Q: How does a nanobody hold a surface that mixes hydrophobic side chains, polar strand residues and charges? The target is a HicB family antitoxin from a type II toxin-antitoxin system of Lactobacillaceae.

Target sequence: MSESKFTSYPAVFSQVGHPITVVFPDIPELTVSGENYAEAIVNATTSLKRYLEKNRNSNPSSKPSALKNVRDSFPKNLVQLVAVELNN

Starting nanobody: EVQLQASGGGLVQAGGSLRLSCAASGSLKDYKIMAWYRQSPGKERELVAKSVGGLIFYADSVKGRFTISNDAAKNTVDLQMNSLKPEDTAVYYCNAAKASKDASSPDDNSVWGQGTQVTVSS

Co-folded model of the target and the binder:
Amino acid sequence: MSESKFTSYPAVFSQVGHPITVVFPDIPELTVSGENYAEAIVNATTSLKRYLEKNRNSNPSSKPSALKNVRDSFPKNLVQLVAVELNN
Amino acid sequence: EVQLQASGGGLVQAGGSLRLSCAASGSLKDYKIMAWYRQSPGKERELVAKSVGGLIFYADSVKGRFTISNDAAKNTVDLQMNSLKPEDTAVYYCNAAKASKDASSPDDNSVWGQGTQVTVSS
């Protein structure tokens, strides 16, 4: 039966220039921007949800990277989990 | 309008190196995203390397072997490919894109170069 599910991916925020850009290391083709961190988070959340919904039938079974591992790879950047609710 | 021209492909033995260049016909100032993709016969185009505002990402299959760089003096985006393997054989495409608030279609925000063939022999 259809169930709601939360899925989260780590996201890396740029620290230079405007607009602020957001990249998901596990989905590098998904790049978004915002005028500030709050807007960038909203845009990243919306775009991640749309991407996962569009690709659920063709998506490889890659797991999201652990937040710690992404922070270790980008120690000078803000790294946060972005969570979305998926409806089946 | 910016136009991109990829060059530097060719035939090389496994273990060898090639340097691809993507020359731009105009300013890349507004293009925060620069990338190299490749496509092998019968497969979908895949990301090889991407630069977003100084953040650099590589496909797992090329990590440690390939390096993307920007040469502002030559107005190029380069891909240095070392330790080449037969599975790296593909047509390589460069791409420049502007960041978008909602990850909209790249047609409005991106430019693609013509492909350059890389063939790696055993």

A: It has to match shapes while finding partners for the polar groups it buries. Every structure and outcome here is predicted by a model, not measured. Numbering runs sequentially along each chain, without an antibody scheme, and all substitutions are in the binder.

Q: Up, down, or flat: binding after K101Y and D102E, in CDR3?

A: Down, by prediction. Binder Lys101 originally forms a salt bridge with target Glu39, which tyrosine cannot replace, while binder Asp102 grazes target Ser47 and Arg50. The candidate has no reliable pose, so the cause is uncertain.

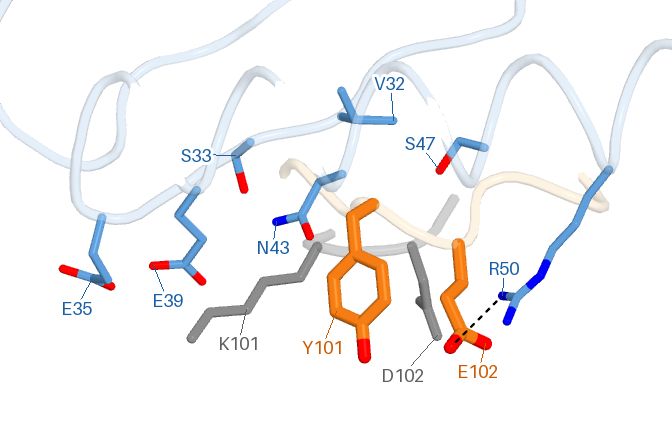
K101Y and D102E near target Glu39, Ser47 and Arg50, with old side chains gray, new ones orange and target residues blue. Dashes in these pictures mark polar contacts in a single prediction; only those that persist from model to model count as bonds in the text.

Q: Do A99G and A103I push affinity up or down?

A: Down, the model says. Both CDR3 alanines start in light contact with target strands. Glycine may loosen the loop and isoleucine may crowd it, but neither can be placed confidently.

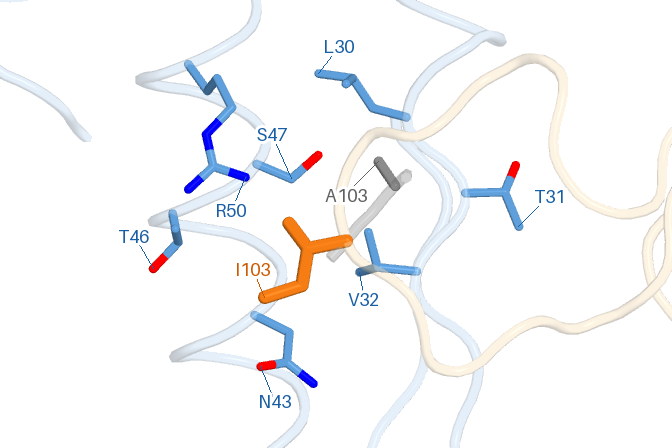
A103I beside target Leu30, Thr31, Val32 and Ser47.

Q: Would the nanobody bind better or worse after S100Y and D102L?

A: Worse, as modelled. Binder Ser100 starts with its backbone hydrogen-bonded to that of target Ser33. The candidate's geometry is too uncertain to show whether this survives.

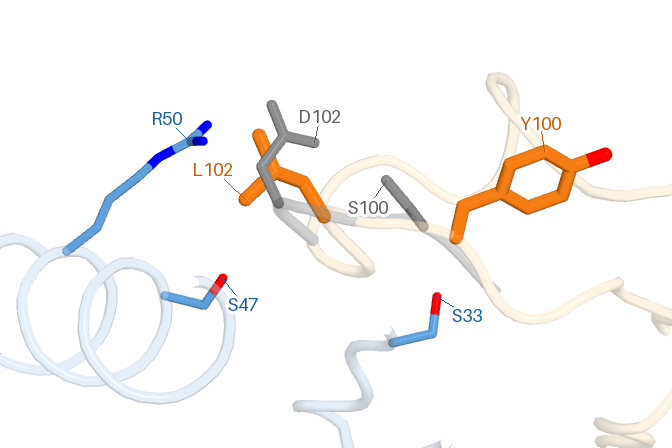
S100Y and D102L with target Ser33, Ser47 and Arg50.

Q: Up, down, or flat after G53H, in CDR2?

A: Predicted flat. The glycine only brushes target Val16, whereas histidine packs against target Thr21 and hydrogen-bonds to it. Binder Leu55 loses target Val12, possibly offsetting that gain.

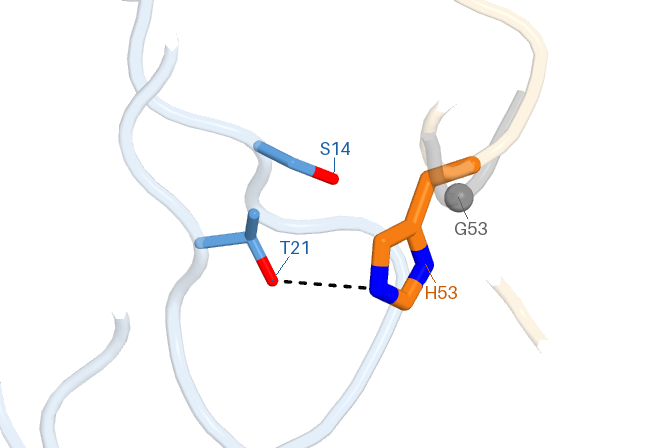
G53H beside target Ser14 and Thr21.

Q: Which way do you expect K50N and A103T to move affinity?

A: Down, in the prediction. Binder Lys50, in CDR2, hydrogen-bonds to the target's Thr31 and Pro28 backbone. Asparagine may be too short for that, but without a dependable pose, the threonine could also be responsible.

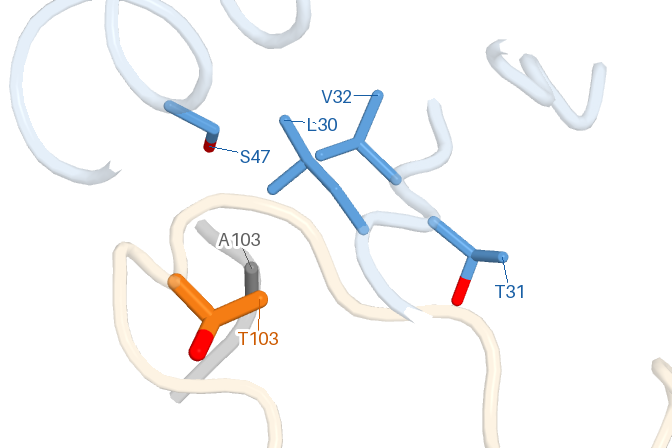
A103T among target Leu30, Thr31, Val32 and Ser47.

Q: Better or worse with D102E alone?

A: Neither; predicted binding is similar. Aspartate skims target Ser47 and Arg50, and glutamate's placement is unresolved. This points to K101Y as the likelier liability in the first candidate.

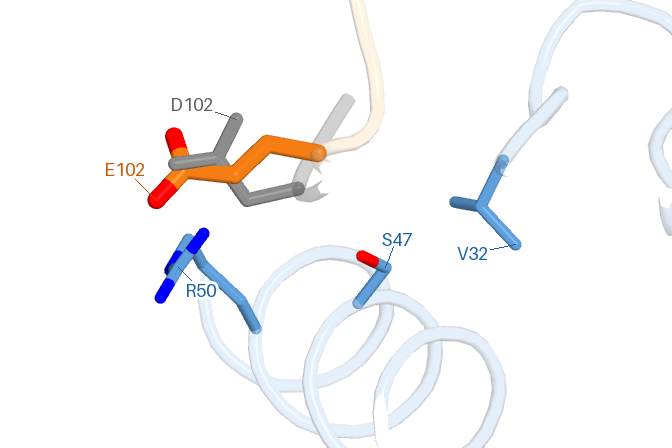
D102E near target Val32, Ser47 and Arg50.

Q: Up, down, or flat with A99L?

A: Flat, as computed. Leucine firms up alanine's faint contact with target Thr21, and binder Ser104 gains a hydrogen bond to target Arg50, without evident benefit. The starting design remains the incumbent.

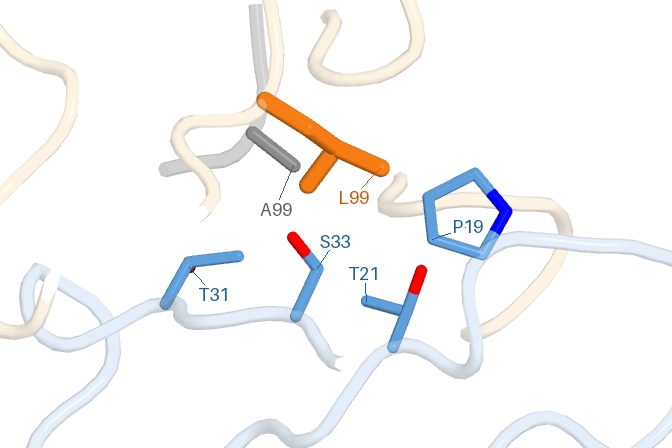
A99L beside target Pro19, Thr21 and Ser33.

Q: Do G53H and I56T together raise or lower affinity?

A: They raise predicted affinity, and both enter the incumbent. Unlike glycine, binder His53 rests against target Ser14 and Thr21, hydrogen-bonding to the latter and to the target's Val16 backbone. A polar ring plausibly suits these hydroxyl-bearing neighbours. Yet G53H alone is flat, and binder position 56 only grazes target Phe74 before and after, so the contacts leave the gain partly unexplained.

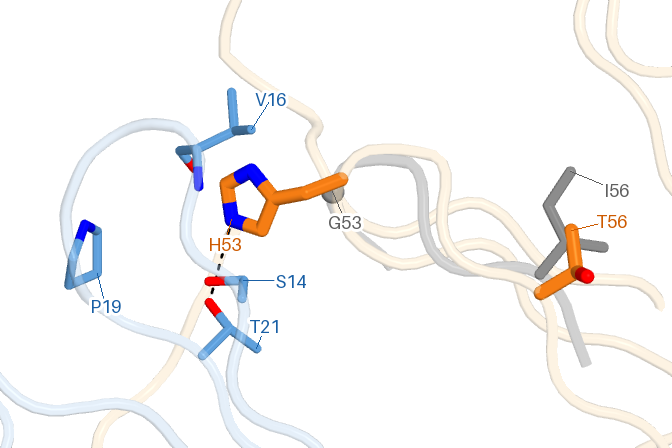
G53H and I56T with target Ser14, Val16 and Thr21.

Q: Better or worse after A99L and N109D?

A: Neither, the model suggests. Binder Leu99 extends alanine's packing from target Pro19 to Thr21 and Ser33, but binder Val52 loses target Val23 and Thr31, perhaps an even trade. Position 109, in CDR3, makes no lasting contact either way. Neither substitution is kept.

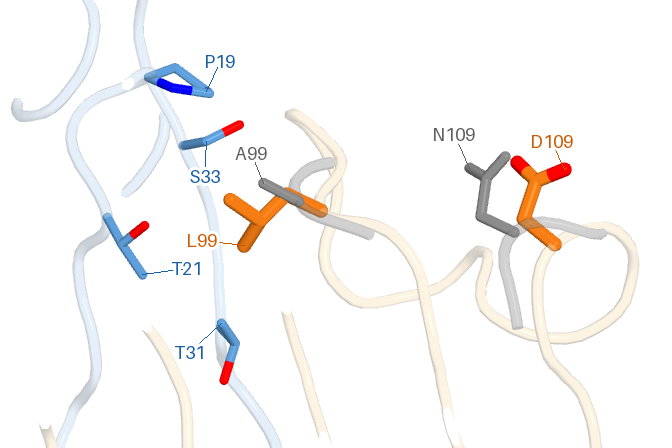
A99L and N109D with target Pro19, Thr21 and Ser33.

Q: Up, down, or flat after F57V, in CDR2?

A: Up, by prediction, making a new incumbent. Phenylalanine contacts target Val12, Val23, Pro25 and Phe74; valine keeps Val23 and Pro25 and adds Pro28. Binder Leu47 and Lys50 now reach target Glu29, and binder Leu55 regains target Val12. The smaller hydrophobic side chain may let its neighbours settle closer.

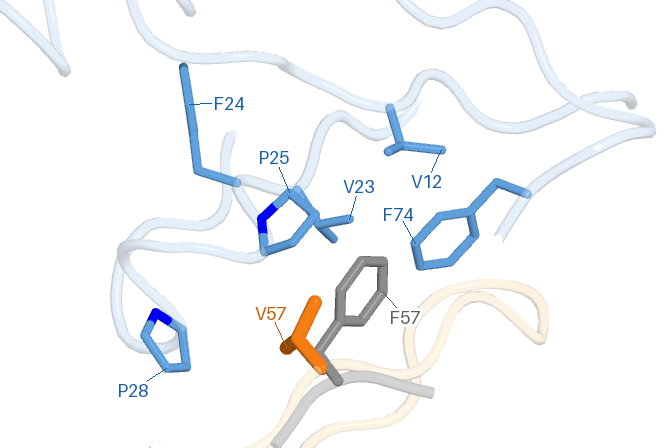
F57V among target Val23, Pro25, Pro28 and Phe74.

Q: What is your view of K32S with L55P: affinity up or down?

A: Down, as modelled. Binder Leu55 covers target Val12, Ser14, Val23 and Phe74, while proline retains only Val12 and Phe74. Reduced coverage of this largely hydrophobic patch is a plausible cause, although K32S, at a peripheral CDR1 position, may contribute.

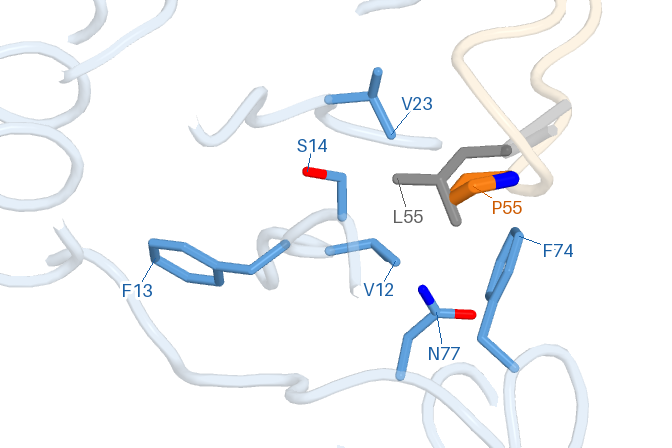
L55P beside target Val12, Ser14, Val23 and Phe74.

Q: Better or worse with K101Y alone?

A: Worse, according to the prediction. Tyrosine lies against target Gly34 and hydrogen-bonds to target Glu35. That apparently does not repay the loss of lysine's salt bridge to target Glu39 and of binder Ile33's contact with target Thr31.

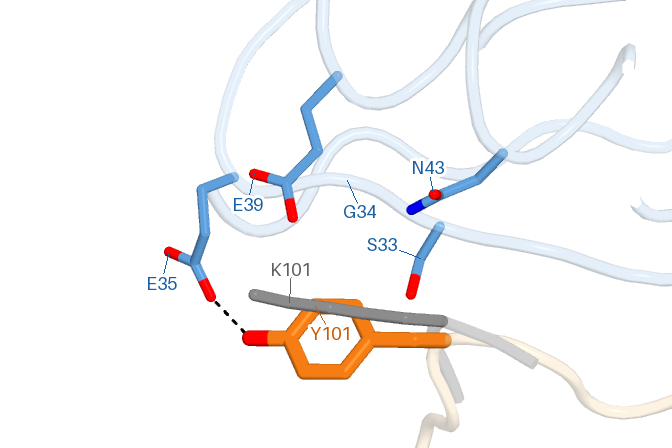
K101Y near target Gly34, Glu35 and Glu39.

Q: Up, down, or flat after L55S and S100P?

A: Sharply down, as computed. Serine scarcely reaches the hydrophobic patch that leucine covers. Proline, which lacks an amide hydrogen, loses the backbone pairing with target Ser33, though one hydrogen bond remains. Either loss could matter.

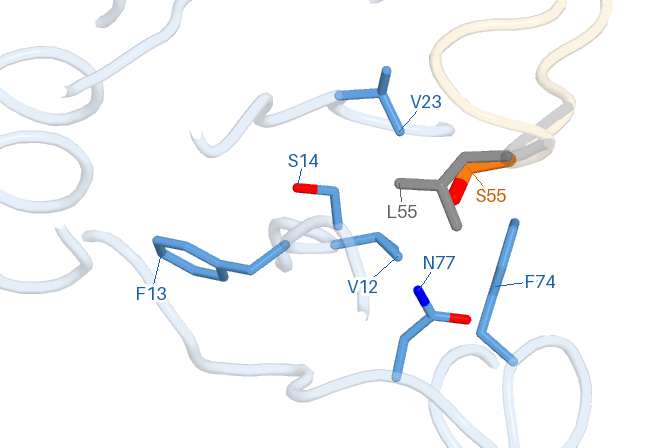
L55S near target Val12, Val23 and Phe74.

Q: Does K101E push affinity up or down?

A: Down, the model predicts. The salt bridge to target Glu39 gives way to a negative charge near target Glu35, and binder Ser100 loses its backbone pairing with target Ser33. This acidic corner seems to prefer a positive partner.

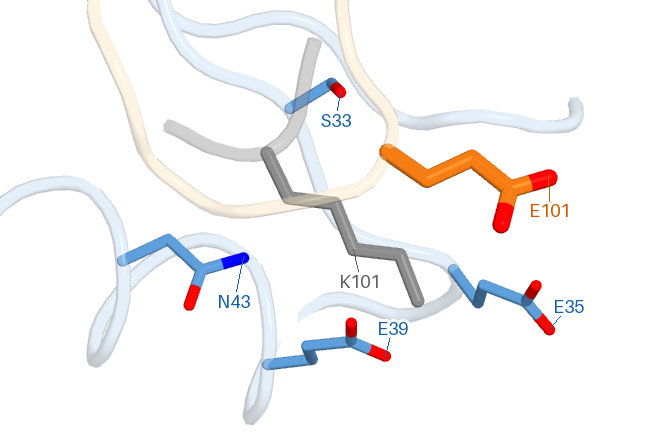
K101E near target Ser33, Glu35 and Glu39.

Q: Better or worse after K50L and K101V?

A: Predicted to be far worse. Hydrocarbon side chains cannot reproduce binder Lys50's hydrogen bonds to target Pro28, Glu29 and Thr31, or binder Lys101's salt bridge. No trustworthy pose emerges, and the two effects cannot be separated.

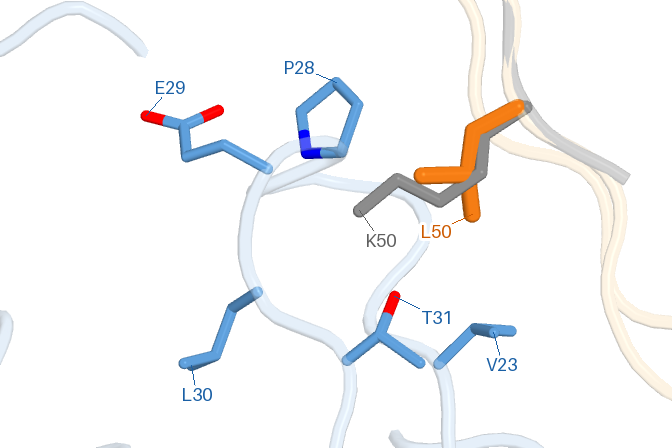
K50L, laid onto the earlier design's pose, with target Pro28, Glu29 and Thr31.

Q: Up, down, or flat with L55T and A103E?

A: Flat in the model, so the incumbent stays. Binder Glu103 improves on alanine's light touch with a hydrogen bond to target Ser47 and a salt bridge to target Arg50. Binder Thr55 keeps leucine's hydrophobic partners but loses target Ser14. Gain and loss may cancel.

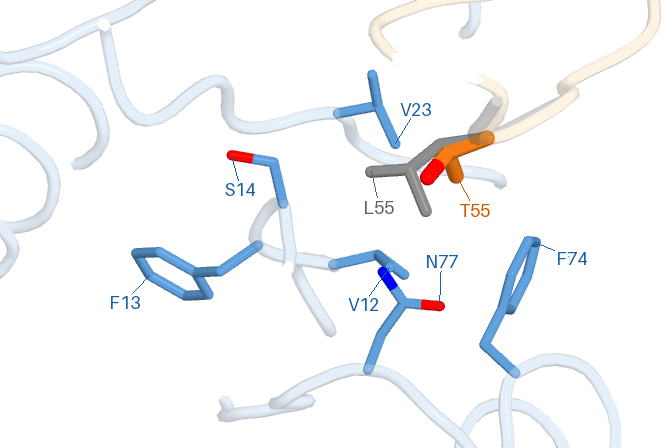
L55T beside target Val12, Ser14, Val23 and Phe74.

Q: Would you expect A99L with A103N to raise or lower affinity?

A: Predicted affinity rises, and both join the incumbent. Where the alanines hardly touch, binder Leu99 packs against target Pro19, Thr21 and Ser33, and binder Asn103 pairs backbones with target Thr31. Binder Lys101 likewise pairs with target Ser33, though binder Ile33 and Val52 lose some packing. CDR3 may align better along the target strand. A99L is flat in earlier backgrounds and A103N never appears alone, so the credit belongs to the pair.

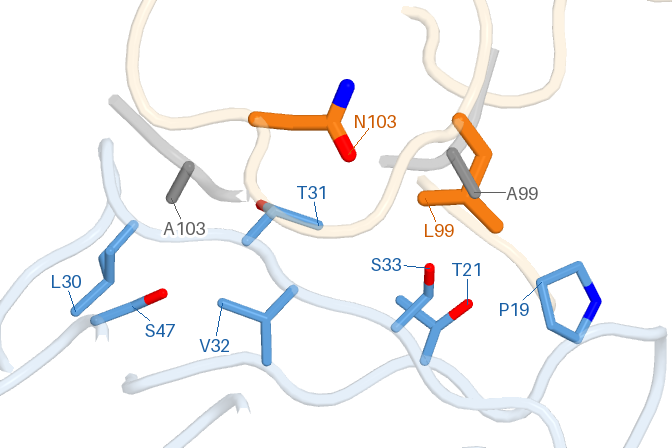
A99L and A103N with target Pro19, Thr21, Thr31 and Ser33.

Q: Better or worse after Y58T and N103R?

A: Worse, by prediction. Arginine keeps the backbone bond to target Thr31 but loses asparagine's packing there, while threonine, in CDR2, gives up tyrosine's faint contact with target Pro25. Binder Lys50 also loses its bond to target Glu29, and pairing with target Ser33 shifts from binder Lys101 back to Ser100. Neither substitution can be singled out.

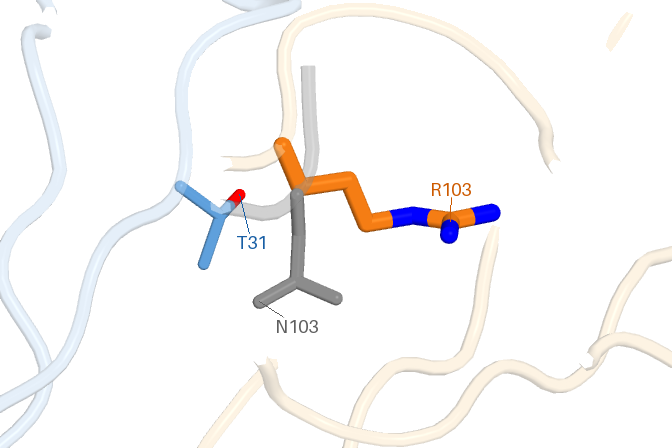
N103R beside target Thr31.

Q: Which design comes out best overall?

A: The incumbent carrying G53H, I56T, F57V, A99L and A103N. It is predicted to bind far better than the start, with a confidently modelled interface.

Final sequence: EVQLQASGGGLVQAGGSLRLSCAASGSLKDYKIMAWYRQSPGKERELVAKSVHGLTVYADSVKGRFTISNDAAKNTVDLQMNSLKPEDTAVYYCNAAKLSKDNSSPDDNSVWGQGTQVTVSS

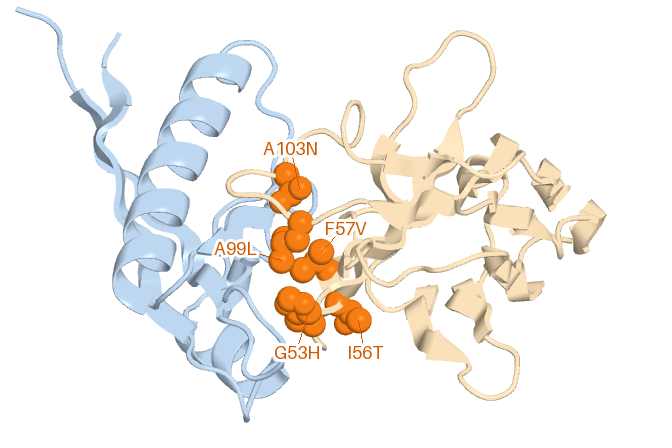
The whole final complex, with the target pale blue, the binder pale orange and side chains that differ from the start as orange spheres.

Q: What does this target want from a binder?

A: In CDR2, the predictions favor a long hydrogen-bond donor, Lys50, facing the target's Pro28 and Glu29 backbone, and a polar ring, His53, at target Thr21, introduced together with binder Thr56. They favor leucine at binder position 55 over target Val12, Val23 and Phe74, with compact valine at binder position 57.

In CDR3, they favor backbone pairing with target Thr31 and Ser33, with hydrophobic Leu99 and small, polar Asn103 together on the binder. Binder Asp102 ends up engaging target Ser47 and Arg50. Lysine is preferred at binder position 101, although its salt bridge is not among the final contacts.

They disfavor tyrosine or glutamate at that position. Less certainly, because these substitutions come in pairs, they disfavor replacing binder Lys50, putting serine or proline at 55, or putting proline at 100.